Our target was a glutaredoxin from Paenibacillaceae, one of a family of small redox proteins, and our binder was the variable fragment of an antibody. Every structure and effect I describe came from a structural model, so take them as likely predictions that no experiment has checked.

The target sequence: MSTIEIFKDGSPQSDDLEARVRELACPRCSILVYDVGSPECEAELQSRAAKYGIGSLPAVTLDGKAVSPEQLNKGKVSEILRNLLHK

The starting binder: VH: QVQLVESGPALVKPTQTLTLTCSFSGFSLSDGGANMSWIRQPPGKALEWLALIYSFNLKRYSSSLKTRLTISKDTSKSQVVLTMTNMDPVDTATYYCARVGYRLGIPGSYFDLWGRGTLVTVSS VL: QPVLTQPPSASGTPGQRVTISCSGSSSNIGSYSVSWYQQVPGTAPKLLIYGNNNRPSGVPDRFSGSKSATSASLAISGLQSEDEADYYCAAWDKSHNRGTVFGGGTKLTVL

In silico complex, binder last:
Amino acid sequence: MSTIEIFKDGSPQSDDLEARVRELACPRCSILVYDVGSPECEAELQSRAAKYGIGSLPAVTLDGKAVSPEQLNKGKVSEILRNLLHK
Amino acid sequence: QVQLVESGPALVKPTQTLTLTCSFSGFSLSDGGANMSWIRQPPGKALEWLALIYSFNLKRYSSSLKTRLTISKDTSKSQVVLTMTNMDPVDTATYYCARVGYRLGIPGSYFDLWGRGTLVTVSS
Amino acid sequence: QPVLTQPPSASGTPGQRVTISCSGSSSNIGSYSVSWYQQVPGTAPKLLIYGNNNRPSGVPDRFSGSKSATSASLAISGLQSEDEADYYCAAWDKSHNRGTVFGGGTKLTVL
Repeated sequence: MSTIEIFKDGSPQSDDLEARVRELACPRCSILVYDVGSPECEAELQSRAAKYGIGSLPAVTLDGKAVSPEQLNKGKVSEILRNLLHK
Repeated sequence: QVQLVESGPALVKPTQTLTLTCSFSGFSLSDGGANMSWIRQPPGKALEWLALIYSFNLKRYSSSLKTRLTISKDTSKSQVVLTMTNMDPVDTATYYCARVGYRLGIPGSYFDLWGRGTLVTVSS
Repeated sequence: QPVLTQPPSASGTPGQRVTISCSGSSSNIGSYSVSWYQQVPGTAPKLLIYGNNNRPSGVPDRFSGSKSATSASLAISGLQSEDEADYYCAAWDKSHNRGTVFGGGTKLTVL
């Protein structure tokens, strides 16, 4: 079972990213969402971002491994998820 | 010791651009990216939140003032900078910088450290 | 116009208990935690309460906070002359600023 974590920056683009990840995630994947600037998430987001070495938002991790910005920009998230999930 | 110090001009003419600098010491932006905010207080009036900058260089602005405000940070100098365009006499206020704190296991964030403030007067 | 409503003033005598209300909406206090700030005239604000009811180190336990629905309250028991100050509530607001909003402030007088 894999865990996908989505770090949103409050933009419409990050909302679209969440929707696409949810559409493409496997049925047994756990999805956690952190929205930057939301007081209810701030401490947890900062802790997770430091742990994973996240330097820019939006970001997606699969089992703690970041998905590259190029892959996010070019709509390759589904290929990345499929490839990581076959391991 | 941990402290914040605001600096900038005490007098600004109407229409000019204000630039304020917050210098901080006793903590580091490299500690997961310090979150910093600017808040102002006109003489005898209430506090008004202006802007916030997070780690990741993400920024939030007061919606009523967002077209006039720019916040940025320089981690190598331990500074956060606020720029406010088209100053008007109603913008006369004490301007504070503040550190945004948070604590794991407790929801929310809050201003846990404040600078002493700097009075900016906007007058011809 | 502050988004959070506080009474403009409050008063009490030494030893009494005083409460200061902070009224908001579902977009702020109803969804997010409240913090309180004390400002002695001529000085910067100081954090007094965070996360609705937590005190930072150095704040006496006679200061307490609470929240119910879309309102919050600051209580000061055993009132002392040095408590004379302005008090501000604050909370995140996702509809108006998408940032922090403050109450209008309450001037507390110790008689």

Numbering ran sequentially along each chain, without a special antibody scheme. The site centred on a target helix from Glu42 to Ala50, between a loop bearing Val36, Pro39 and Glu40 and another running from Gly53 to Leu57. The starting binder could not be placed on the target with confidence. At each step, a variant was compared with the best design so far, which I call the parent.

## Step 1: Light 32 and 92

We began with light Tyr32→Phe and Trp92→Arg, and predicted binding was stronger. The binder now settled into place, with light Phe32 against target Pro39 and light Arg92 in a salt bridge with target Glu42. Arginine offered that acid a positive charge, which tryptophan could not, although this step alone did not separate the swaps. Both were carried forward.

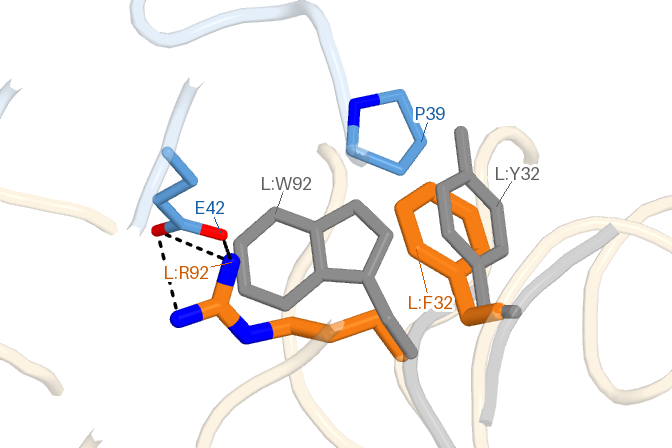
Light Tyr32→Phe and Trp92→Arg near target Pro39 and Glu42, with the old binder laid onto the new pose, old side chains gray, new ones orange and target residues blue. Dashes in these pictures mark polar contacts in a single prediction; the text counts only contacts that most of the models share.

## Step 2: Heavy 32 and light 31

Heavy Gly32→Ser with light Ser31→Asp left predicted binding about the same. Before and after, heavy 32 only grazed target Ala50, and light 31 only brushed target Pro39. Both probably lay too near the rim to matter much, and the parent stayed.

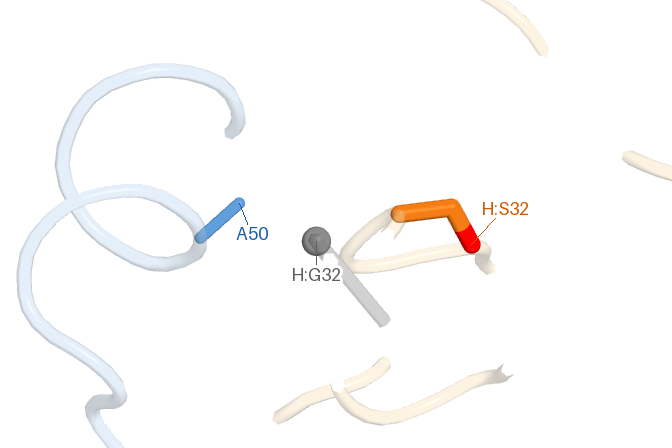
Heavy Gly32→Ser beside target Ala50.

## Step 3: Heavy 102

Heavy Tyr102→His, in CDR-H3, was expected to make little difference to affinity. The tyrosine had rested on target Ala43, Gln46 and Ser47. Histidine let go of Ser47 but hydrogen-bonded to Gln46. Elsewhere the binder gained some packing, while heavy Asn57 lost its hydrogen bond to the backbone of target Gly55. The gains and losses may have cancelled, and tyrosine remained.

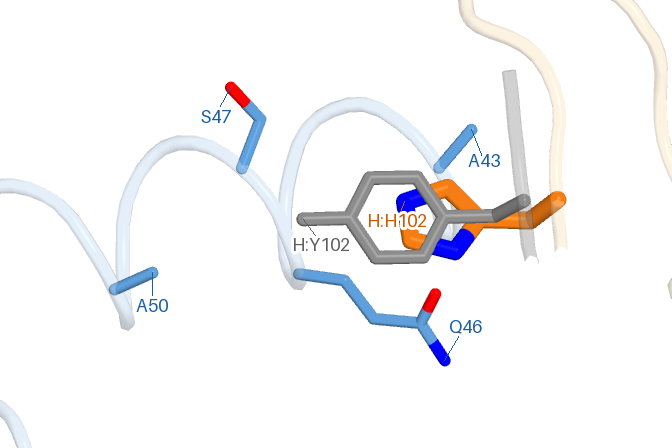
Heavy Tyr102→His with target Ala43, Gln46, Ser47 and Ala50.

## Step 4: Heavy 56 and 104

Together, heavy Phe56→Tyr and Leu104→Phe were predicted to diminish binding. Heavy Phe56, in CDR-H2, had occupied a largely hydrophobic patch including target Val36, Leu45, Ala49 and Leu57, and tyrosine lost touch with Val36. At heavy 104, phenylalanine kept leucine's contact with target Glu44 but lost Ser47. A hydroxyl may have suited the greasy patch poorly, or a rigid ring may have fitted the helix less well. Neither swap was kept.

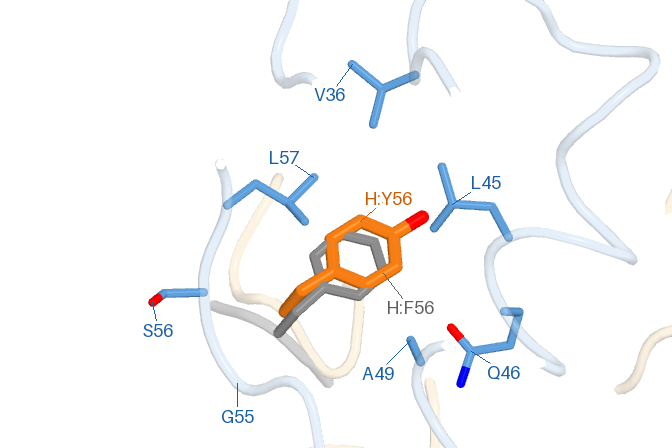
Heavy Phe56→Tyr among target Val36, Leu45, Ala49 and Leu57.

## Step 5: Heavy 58 and 103

With heavy Leu58→Phe and Arg103→Tyr, predicted binding was far weaker. In the parent, the leucine had leaned on target Val36, while the arginine hardly reached target Ala43. The variant could not be reliably positioned and was dropped. Crowding at Val36 and the loss of a positive charge near an acidic surface were both possible causes.

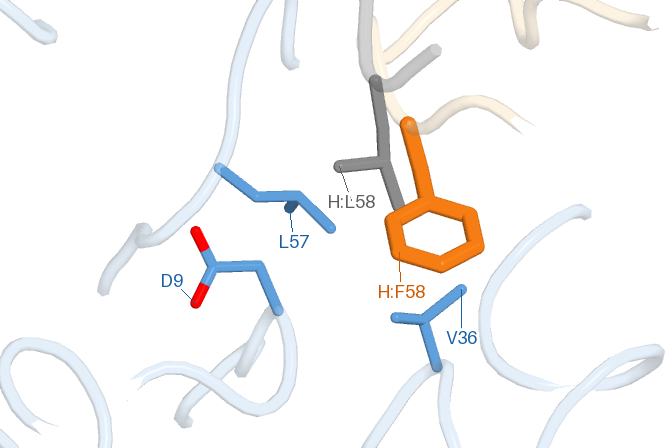
Heavy Leu58→Phe near target Asp9, Val36 and Leu57.

## Step 6: Heavy 31 and 107

Next came heavy Asp31→Thr and Pro107→Arg, which were expected to enhance affinity. Neither old residue had held a steady contact. Now heavy Thr31 lay against target Gly53, Ile54 and Gly55 and hydrogen-bonded to the Gly53 backbone, while heavy Arg107 formed a salt bridge with target Glu40. Heavy Phe56 also picked up target Gln46 and Gly55.

Notice that the swaps engaged the loops at opposite ends of the helix. Either or both could have supplied the gain, and this variant became the parent.

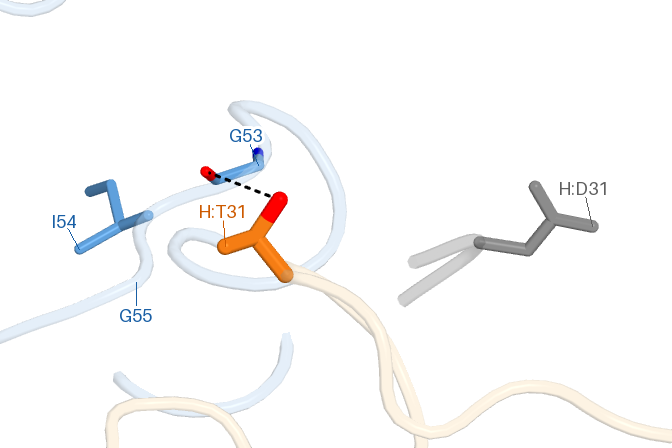
Heavy Asp31→Thr beside target Gly53, Ile54 and Gly55, with the old binder laid onto the new pose.

## Step 7: Heavy 104 and light 32

Pairing heavy Leu104→Phe with light Phe32→Arg was predicted to diminish binding sharply. The leucine had nestled against target Ala43, Glu44 and Ser47, and the light-chain ring had covered target Pro39. No convincing complex emerged, so the parent stood. Phenylalanine at heavy 104 had again appeared in a poorer variant, but never alone, and losing the ring over the proline could have mattered as much.

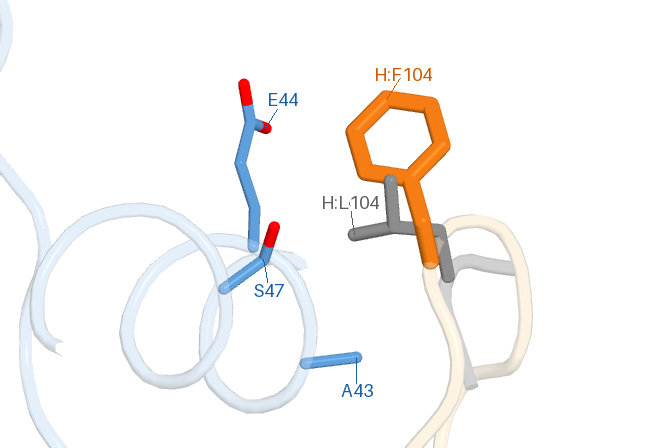
Heavy Leu104→Phe with target Ala43, Glu44 and Ser47.

## Step 8: Heavy 54 and 60

Two CDR-H2 swaps, heavy Tyr54→Gly and Arg60→Lys, made predicted binding much weaker. The tyrosine had pressed against target Val36, Glu42 and Gln46 and hydrogen-bonded to Glu42, whereas the arginine only skimmed Val36 and Glu42. The variant had no dependable placement and was set aside. Removing a whole aromatic side chain seemed the likelier cause, though the lysine could not be cleared.

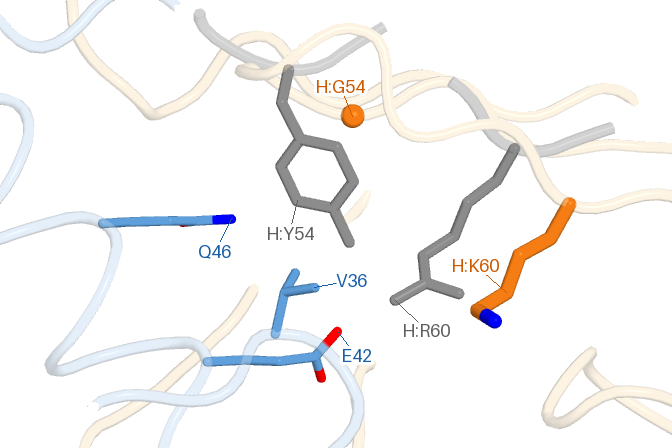
Heavy Tyr54→Gly and Arg60→Lys near target Val36, Glu42 and Gln46.

## Step 9: Light 32

Light Phe32→Tyr, a return to the starting residue, was predicted to boost binding. Either ring sat on target Pro39, but now heavy Arg107 and light Lys94 also closed in on that proline. Meanwhile, heavy Thr31 lost target Gly55, and heavy Tyr102 lost a hydrogen bond to the backbone of target Gln46.

The fuller packing around the proline may have outweighed those losses, and tyrosine passed into the new parent. In hindsight, this suggested that light Arg92 had driven the gain in step 1.

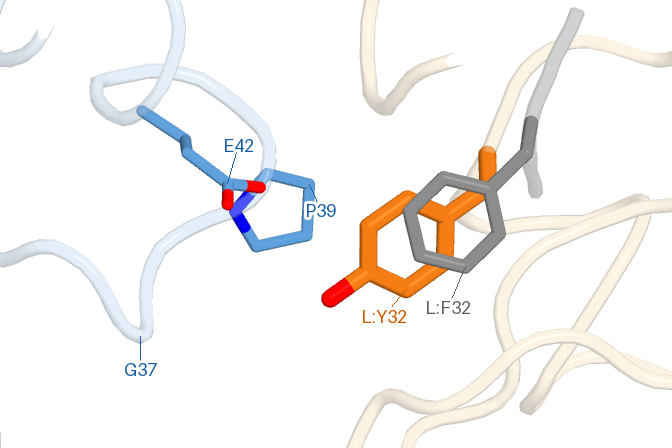
Light Phe32→Tyr with target Gly37, Pro39 and Glu42.

## Step 10: Light 31

Tried alone, light Ser31→Asp left expected affinity essentially unchanged. Both side chains made only glancing contact with target Pro39, supporting the idea that this was a tolerant rim position. The parent kept its serine.

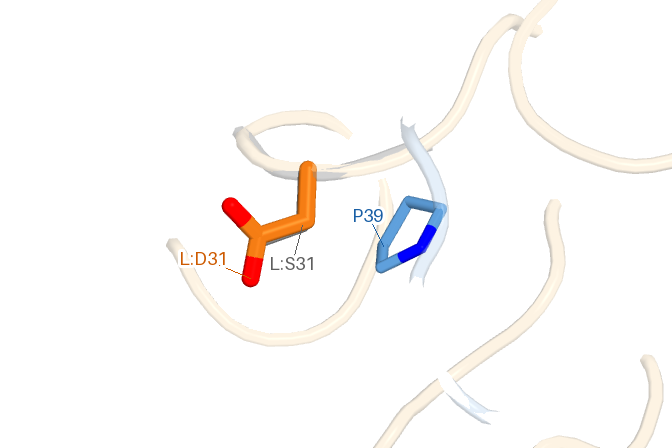
Light Ser31→Asp beside target Pro39.

## Step 11: Heavy 54 and 102

Heavy Tyr54→Gln and Tyr102→Phe were expected to reduce affinity greatly. In the parent, both rings had touched target Gln46, with heavy Tyr54 also bonded to target Glu42. Glutamine could still form hydrogen bonds but lacked a broad, flat face, and phenylalanine lacked the hydroxyl. The variant found no trustworthy position and was discarded. Since heavy 102 had tolerated histidine, suspicion fell more on heavy 54.

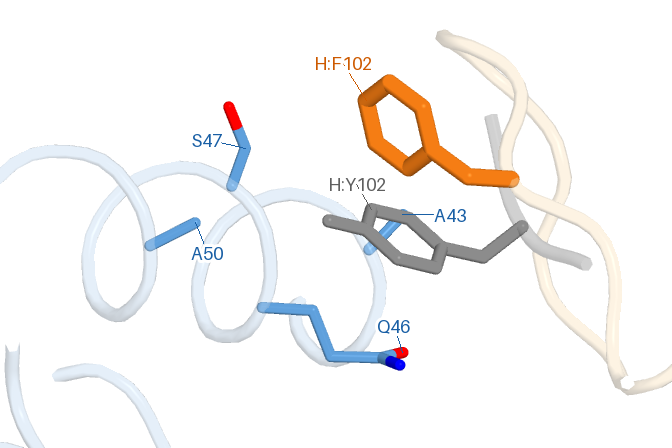
Heavy Tyr102→Phe near target Ala43, Gln46, Ser47 and Ala50, with the variant laid onto the parent's pose.

## Step 12: Heavy 56

After the single swap heavy Phe56→His, predicted binding was far weaker. Phenylalanine had contacted target Val36, Leu45, Gln46, Ala49, Gly55 and Leu57, and with histidine the binder's whole placement became uncertain. Here we could assign the loss to one residue. A smaller, more polar ring was probably a poor partner for this hydrophobic patch, and phenylalanine stayed.

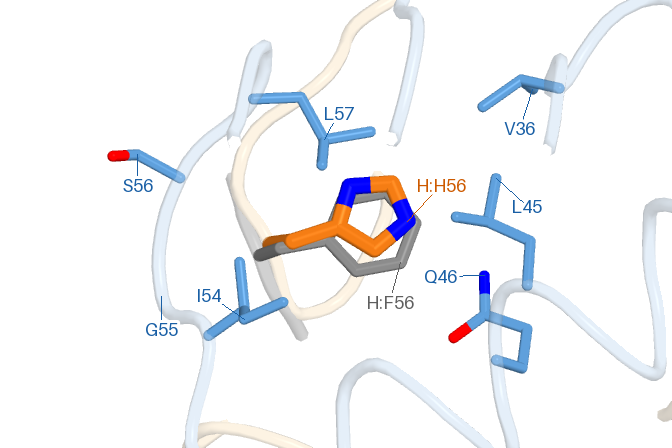
Heavy Phe56→His among target Val36, Leu45, Gln46, Gly55 and Leu57.

## Step 13: Heavy 54 and 102

Combining heavy Tyr54→Asp with Tyr102→Leu was predicted to diminish binding severely. Both rings that had rested on the target helix were gone, and no reliable complex remained to inspect. Aspartate may also have been repelled by target Glu42, the former hydrogen-bond partner of heavy Tyr54. The parent was retained.

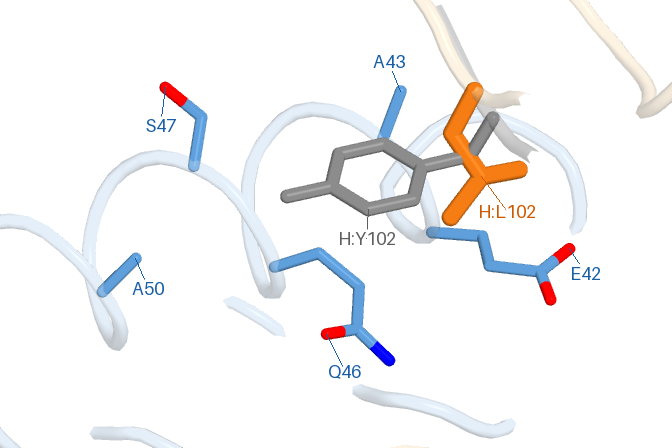
Heavy Tyr102→Leu with target Glu42, Ala43, Gln46, Ser47 and Ala50.

## Step 14: Heavy 104 and light 32

Heavy Leu104→Arg and light Tyr32→Ile gave much weaker predicted binding. The arginine made a salt bridge with target Glu44, but gave up leucine's packing along the helix. Isoleucine still touched target Pro39, although heavy Arg107 no longer did, and heavy Phe56 lost target Ala49. A new charge pair apparently could not make up for the lost packing, and both swaps were left behind.

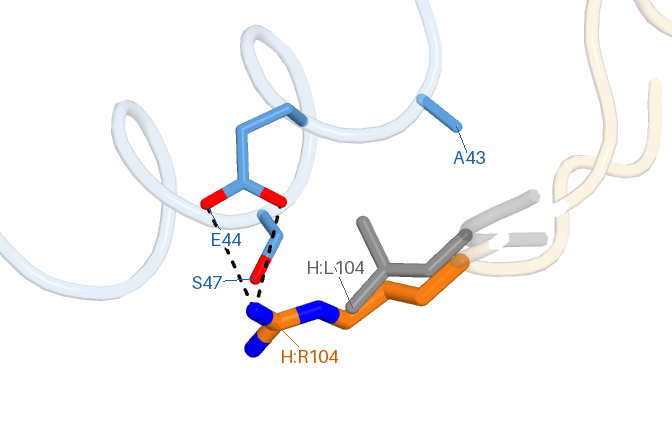
Heavy Leu104→Arg beside target Ala43, Glu44 and Ser47.

## Step 15: Heavy 103 and light 32

The pair heavy Arg103→Glu and light Tyr32→Phe was expected to reduce affinity steeply. The contacts did not explain it: heavy 103 still grazed target Ala43, and light 32 still covered target Pro39. Step 9 had already favored tyrosine over phenylalanine, but this larger drop hinted at an added cost for negative charge near the target's glutamates. The parent was unchanged.

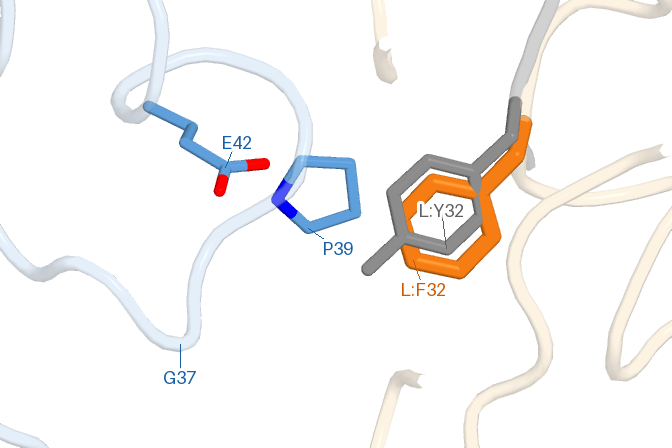
Light Tyr32→Phe with target Gly37, Pro39 and Glu42.

## Step 16: Heavy 31

With heavy Thr31→Ala, predicted binding held about level. Alanine touched target Gly53 as threonine had, so the hydroxyl seemed dispensable. The gain in step 6 may therefore have owed more to removing the aspartate or adding heavy Arg107. Threonine remained in the parent.

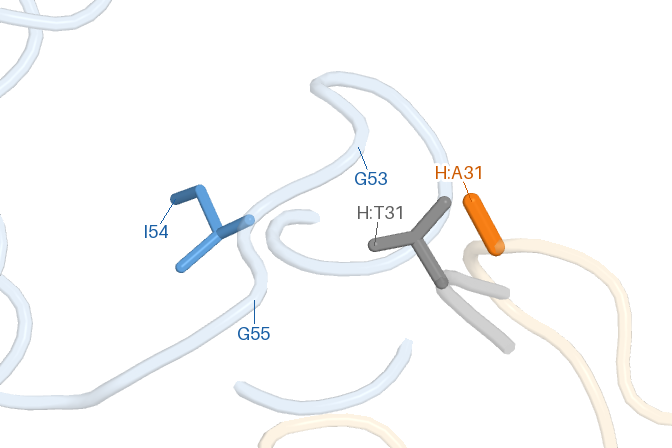
Heavy Thr31→Ala near target Gly53, Ile54 and Gly55.

## Step 17: Heavy 56 and light 32

Heavy Phe56→Pro with light Tyr32→Leu was predicted to diminish binding drastically. These swaps took one aromatic ring from the target's hydrophobic patch and another from its Pro39, and the new proline may also have distorted CDR-H2. The variant could not be placed with any assurance and was not kept.

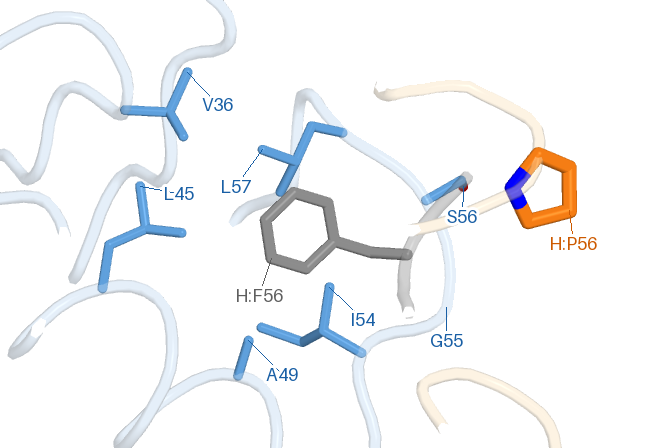
Heavy Phe56→Pro among target Val36, Leu45, Ala49 and Leu57, with the variant laid onto the parent's pose.

## What the predictions favored

The best design overall was the parent from step 9, which differed from the start by heavy Asp31→Thr, heavy Pro107→Arg and light Trp92→Arg. Its predicted binding was far stronger than the start's, and its interface was modelled with moderate confidence.

Its sequence: VH: QVQLVESGPALVKPTQTLTLTCSFSGFSLSTGGANMSWIRQPPGKALEWLALIYSFNLKRYSSSLKTRLTISKDTSKSQVVLTMTNMDPVDTATYYCARVGYRLGIRGSYFDLWGRGTLVTVSS VL: QPVLTQPPSASGTPGQRVTISCSGSSSNIGSYSVSWYQQVPGTAPKLLIYGNNNRPSGVPDRFSGSKSATSASLAISGLQSEDEADYYCAARDKSHNRGTVFGGGTKLTVL

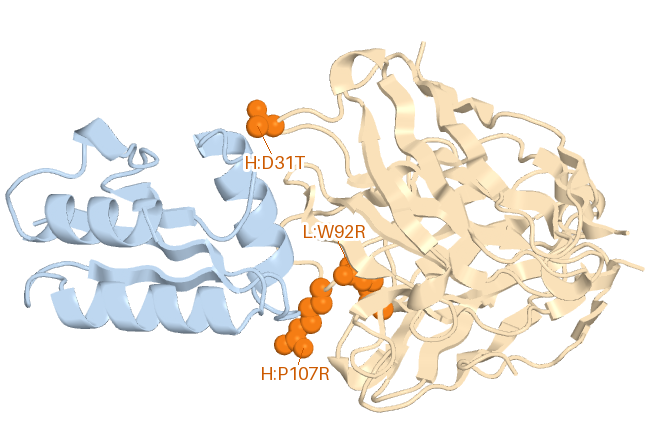
The whole final complex, with the target pale blue, the binder pale orange and the side chains that differ from the start as orange spheres.

So what did this target want? At the core, the predictions favored a nonpolar ring, heavy Phe56, in the patch around target Val36, Leu45 and Leu57, with heavy Leu58 nearby and heavy Tyr54 both packing and hydrogen-bonding to target Glu42. Along the helix, they favored leucine at heavy 104 and accepted tyrosine or histidine at heavy 102. Over target Pro39, they preferred tyrosine at light 32.

Around that core, they favored positive charge, with light Arg92 meeting target Glu42 and heavy Arg107 meeting target Glu40. Heavy Asn57, heavy Arg60 and light Arg98 added hydrogen bonds to the target backbone, and a small neutral residue sufficed at heavy 31.

The predictions argued most directly against a polar ring at heavy 56. With less certainty, because those swaps came in pairs, they also argued against removing the rings at heavy 54 and light 32, placing an acid at heavy 103, or trading the packing of heavy Leu104 for bulk or charge.